Scientist: The target is the YlxR domain-containing protein from 16SrX.

Target sequence: MIKKKLILRTCIASRCILPKEKLIRVVVTRDKLIFIDFDHILLGRGAYFVLTLKNVLLIQKKKILEKKLKTYIPKEIYQKLLEMVQTIEN

Starting minibinder: MSKLELLREIKEVKREKFRDIVRRYRERRSRLSQAAFYSGEGELGREYADFFEAASLLRKLLREAEAEEEAAEQ

Modelled complex:
Amino acid sequence: MIKKKLILRTCIASRCILPKEKLIRVVVTRDKLIFIDFDHILLGRGAYFVLTLKNVLLIQKKKILEKKLKTYIPKEIYQKLLEMVQTIEN
Amino acid sequence: MSKLELLREIKEVKREKFRDIVRRYRERRSRLSQAAFYSGEGELGREYADFFEAASLLRKLLREAEAEEEAAEQ
Repeated sequence: MIKKKLILRTCIASRCILPKEKLIRVVVTRDKLIFIDFDHILLGRGAYFVLTLKNVLLIQKKKILEKKLKTYIPKEIYQKLLEMVQTIEN
Repeated sequence: MSKLELLREIKEVKREKFRDIVRRYRERRSRLSQAAFYSGEGELGREYADFFEAASLLRKLLREAEAEEEAAEQ
């Protein structure tokens, strides 16, 4: 890589516009599978946010992922996001 | 090889692993719910749990290494 490409996305929790590399992505694929997409490589409708405890709790409380992705979000996905927050903050 | 270059190479390997896990989950979706998969059930669920932990740490290390380089460029 000779230079970094800068792609910007809106954080669904804070509404700040940030480089996508600073954001976590949750995606729903056309075949209705939901993944935490670490490198933003899967095709589908995606939601981006800064991975913090505050943001995950807000997104869960206000159902922001469900509204953005237009689908049910299993609680296990929220559990994984909270685990990920613990890894990053520790 | 620099730390950042090494972490980026590891990222590419992890990217390939993630694609493989997704492909394999799609093949098995009639027998393995997303709830079970994310809970670490079965061989594939355990593989994803291991991948998930490693990928989370890698993301943190990459952000730290990139921030170090950005600070040095200022």

Colleague: Every structure and binding outcome here is a prediction from modelling, not a measurement.

Scientist: Do V22I, Q34H and F37L together improve or worsen the binder's hold on the target?

Colleague: They are predicted to worsen it. I22 keeps valine's contacts with target F35 and L42, and position 37 only grazes target F35 either way. H34 trades packing on target L33 and I34 for contact with I77 and a hydrogen bond to I34's backbone. No single change can be blamed.

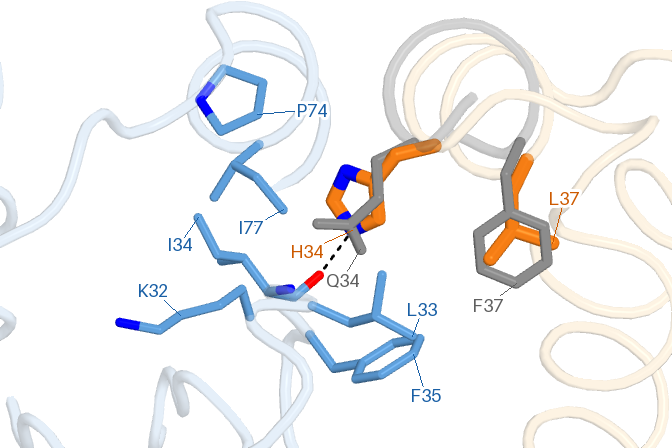
Q34H and F37L near target I34, F35 and I77, with old side chains gray, new ones orange and target residues blue. Each close-up shows one of several predicted models, with close polar atoms joined by dashes; a bond that most other predictions lack is treated as absent in the text.

Scientist: Does F18V make the association less stable?

Colleague: Yes, in the prediction. The phenylalanine in helix 1 lies against target D37, I41 and L42, while valine reaches only I41 and L42. This greasy patch probably favors the larger side chain.

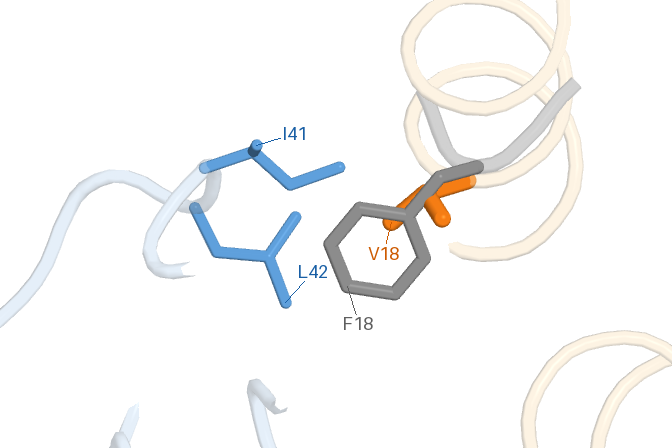
F18V beside target I41 and L42, with the old binder laid onto the new pose.

Scientist: Rate A35P: helps, hurts, or neutral?

Colleague: It hurts predicted binding. Alanine in helix 2 rests on target E76, but proline merely brushes target K32. Binder Y38 also loses its hydrogen bond to target I34's backbone, so proline may distort the helix.

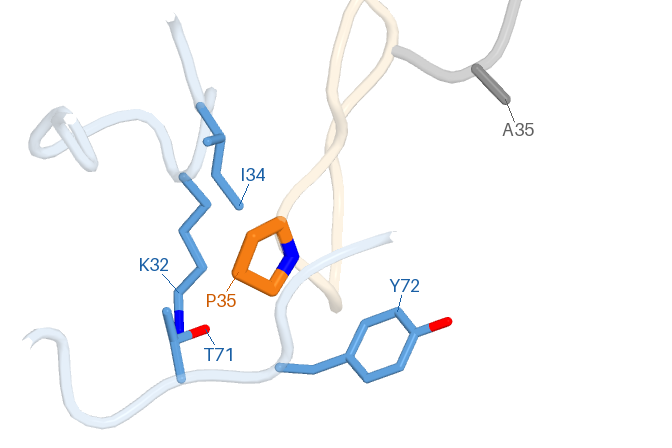
A35P near target K32 and I34, with the old binder laid onto the new pose.

Scientist: Can you tell me whether F18G, R29Q and R59P improve or worsen binding?

Colleague: They worsen it greatly in the model, which finds no reliable pose. Glycine removes the ring at 18, glutamine cannot keep R29's salt bridge to target D31, and proline in helix 3 replaces an arginine bonded to target L23's backbone. Any could contribute.

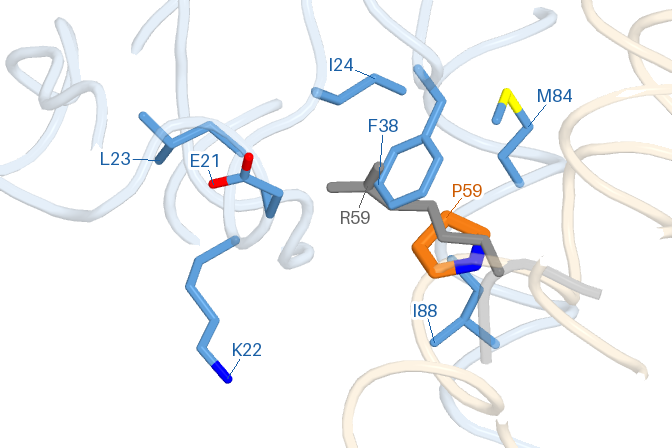
R59P near target K22, L23 and I24.

Scientist: Do K11L, F52K and S56K destabilize the complex?

Colleague: Yes, predicted stability falls sharply, and the binder's placement is uncertain. K11 paired with target D39, F52 lay against target I36, F38, K80 and M84, and S56 touched target T87. Adding charges at that largely hydrophobic surface is plausibly costly, as is losing the salt bridge.

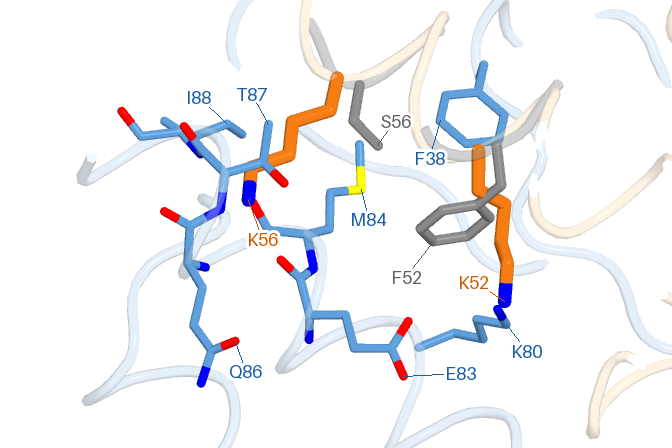
F52K and S56K near target F38, M84 and T87, with the variant laid onto the earlier pose.

Scientist: How would you rate S56T?

Colleague: It helps predicted binding and becomes the current lead. Serine in helix 3 touched only target T87, whereas threonine also reaches M84 and I88. Its extra methyl group probably fills space against them.

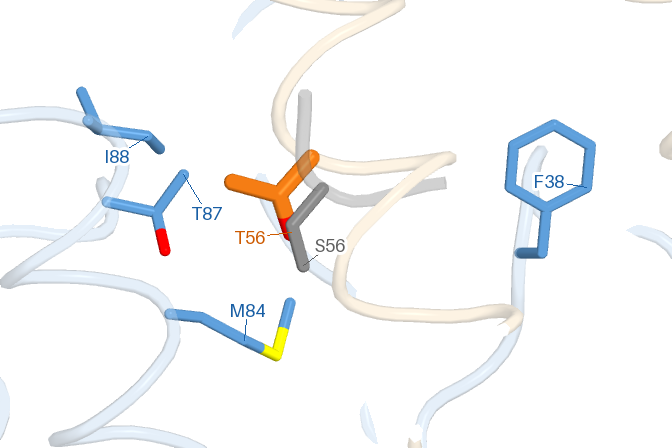
S56T beside target M84, T87 and I88.

Scientist: On that lead, do R15F, F51M and K60P improve or worsen binding?

Colleague: They are expected to worsen it greatly. F15 touches target D39 and I41 but cannot form arginine's salt bridge to D39, and binder K11 loses its own, though K14 gains one. M51 still meets target F38. Proline replaces a marginal lysine and may disturb helix 3.

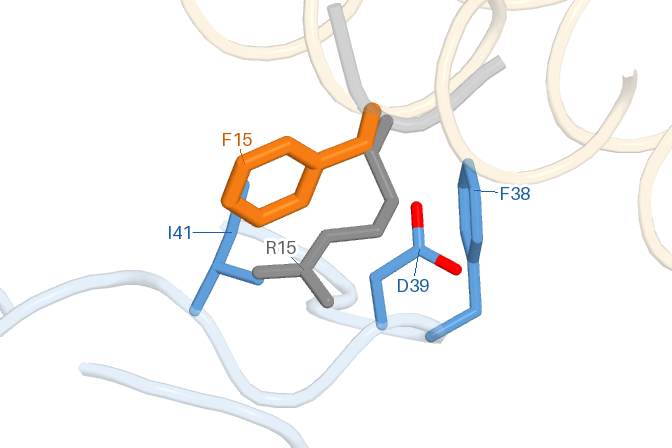
R15F near target F38, D39 and I41.

Scientist: Is the association less stable with A35N, Y38K and K60R?

Colleague: Yes, far less by prediction, with no dependable pose. A35 touched target E76, and K60 hardly met the target. Y38 packed against target I34, I36, E76 and I77 and bonded to the backbone of I34 and I36. Losing that ring is a plausible cause, though it isn't isolated here.

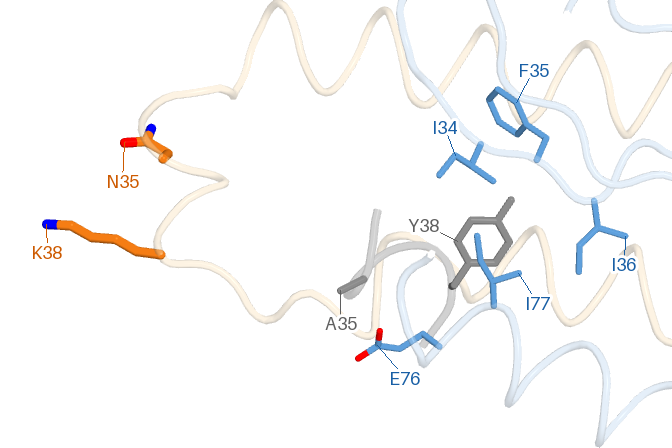
Y38K and A35N near target I34, I36, E76 and I77, with the variant laid onto the earlier pose.

Scientist: Does K60H help, hurt, or neither?

Colleague: It is predicted to be neutral, so the lead stays. Lysine skims target T87, I88 and N90, and histidine skims I88. Such a peripheral contact probably has little to lose.

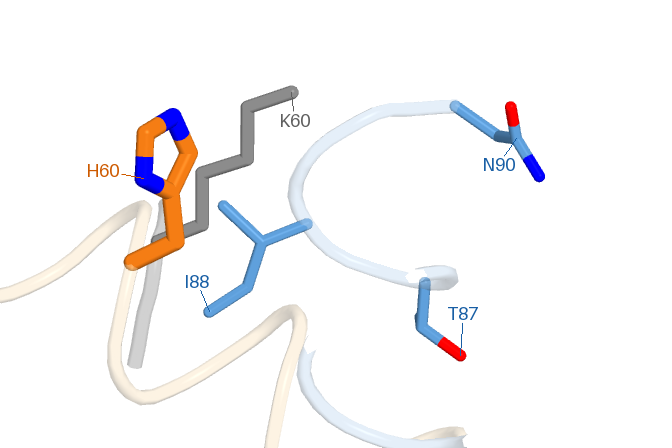
K60H near target T87, I88 and N90.

Scientist: Does F37I improve or worsen binding?

Colleague: It worsens modelled binding. In the current lead, this helix 2 ring leans on target F35, while isoleucine makes no lasting contact. The shorter side chain probably cannot span the gap.

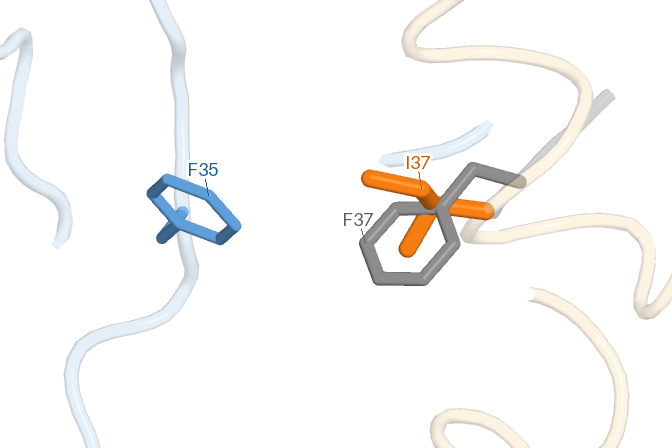
F37I beside target F35.

Scientist: Do R29S, A49R and F51M make the complex less stable?

Colleague: Yes, the model has it less stable. Serine at 29 keeps contact with target L33 but gives up the salt bridge to D31. Position 49 still only grazes target K80, and M51 still meets target F38. The lost charge pair may matter, but the changes can't be separated.

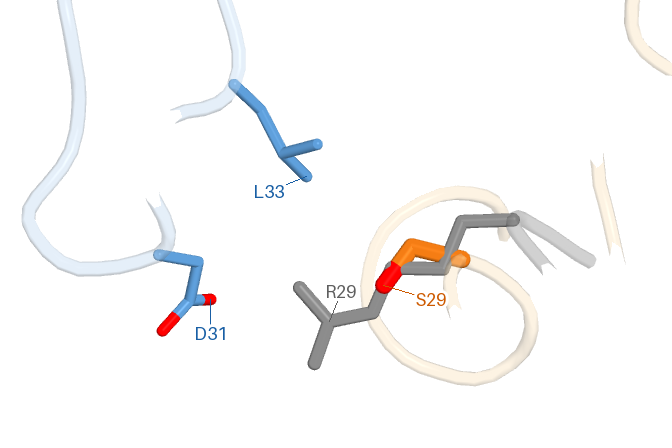
R29S near target D31 and L33.

Scientist: What is your rating for Y38D?

Colleague: It badly hurts predicted binding, leaving no trustworthy pose. Short, charged aspartate probably cannot replace the ring's packing on target I34, I36 and I77, and target E76 may repel it.

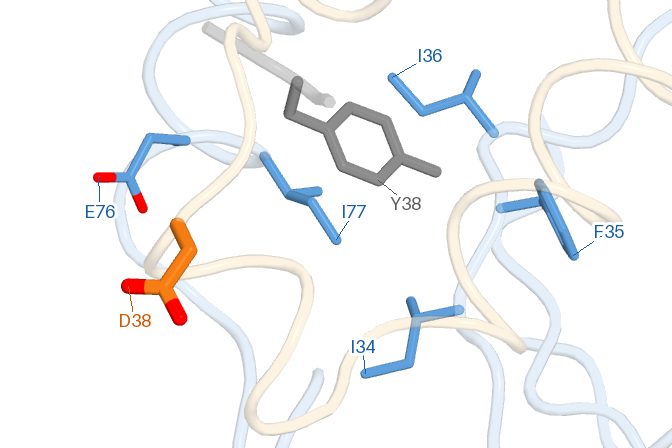
Y38D near target I34, I36, E76 and I77, with the variant laid onto the earlier pose.

Scientist: Is binding better or worse with K11A, V22K and A35G?

Colleague: Much worse in the prediction, with no convincing placement. Alanine cannot pair with target D39, lysine brings charge to where valine met target F35 and L42, and glycine removes the methyl that touched target E76. Their shares are unknown.

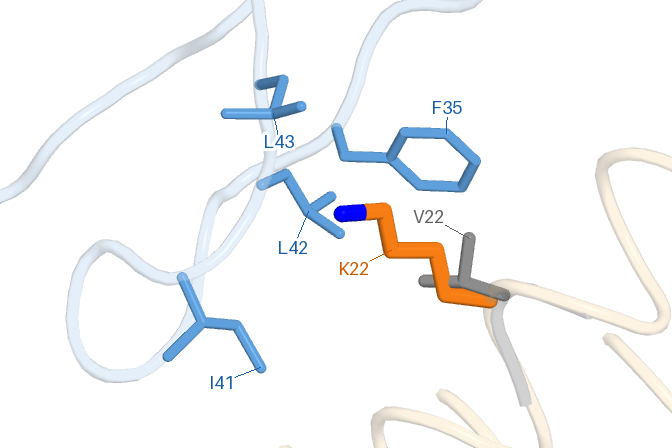
V22K near target F35 and L42, with the variant laid onto the earlier pose.

Scientist: Do R15Y, F18E and T56I weaken the association?

Colleague: Yes, it is predicted to be far weaker. Y15 loses the salt bridge to target D39. E18 gives up packing on target F38 and L42 and sits near the acidic D37 and D39, which probably repel it. I56 trades target M84 for F38.

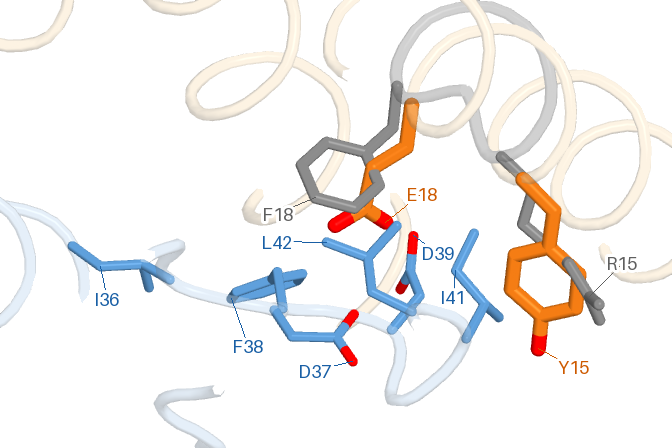
F18E and R15Y near target D37, D39, I41 and L42.

Scientist: Rate K11R, R19L and Y38F together.

Colleague: They help predicted binding greatly, and this variant becomes the current lead. R11 touches target D39 without the former salt bridge, and L19 takes over arginine's contact with target I41. Binder F38 stays on target E76 and I77 but loses tyrosine's packing and hydrogen bonds at I34 and I36. Elsewhere, binder F18 shifts from target F38 to F35. More hydrophobic side chains may suit I41 and I77, but the contacts don't explain so large a gain, and no change earns the credit alone.

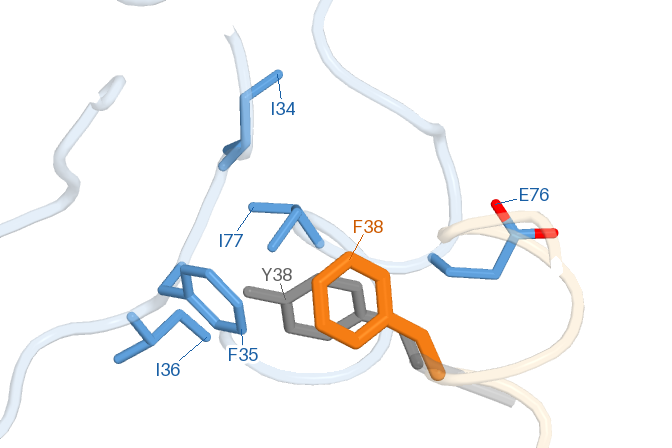
Y38F near target I34, I36, E76 and I77.

Scientist: From there, do Y48R, T56V and R63Q improve or worsen binding?

Colleague: They worsen it greatly in the model. Y48 in helix 3 only grazed target K80, but arginine puts a like charge near it, probably causing repulsion. V56 keeps target M84 and T87 and adds F38 and I88, while the previously free position 63 brushes target E21 and K22. Added contacts evidently don't guarantee a better prediction.

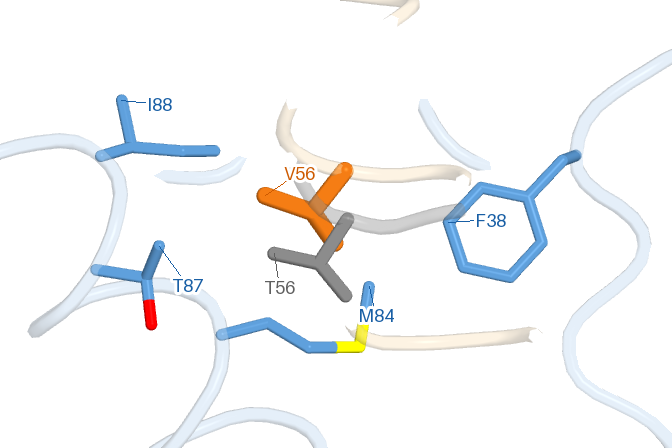
T56V beside target F38, M84, T87 and I88.

Scientist: Which design is best overall?

Colleague: The one carrying K11R, R19L, Y38F and S56T. It is predicted to bind far better than the start, with a confidently modelled interface.

Final sequence: MSKLELLREIREVKREKFLDIVRRYRERRSRLSQAAFFSGEGELGREYADFFEAATLLRKLLREAEAEEEAAEQ

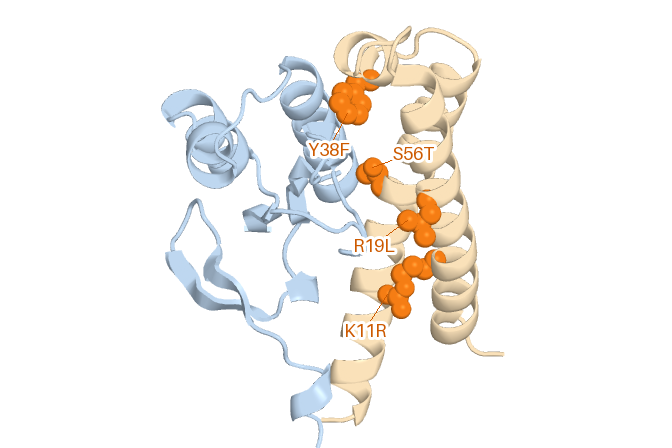
The final complex, with the target pale blue, the binder pale orange and side chains that differ from the start as orange spheres.

Scientist: What does this target want from a binder?

Colleague: The predictions favor hydrophobic packing bordered by positive charges. Single changes support aromatic rings at binder 18, against target I41 and L42, at 37, near target F35, and at 38, against target E76 and I77. They also favor threonine over serine at 56, against target M84 and T87.

With less direct evidence, the best design uses binder L19 on target I41, V22 on target F35 and L42, and F51 and F52 on target F38. Binder R26 and R29 pair with target D31, and R11 lies by target D39. Position 60 tolerates histidine.

The predictions argue against shrinking the rings at 18 and 37, proline at 35 and aspartate at 38. Combined changes also caution against lysine on the hydrophobic patches, acid near target D37 and D39, and positive charge near target K80.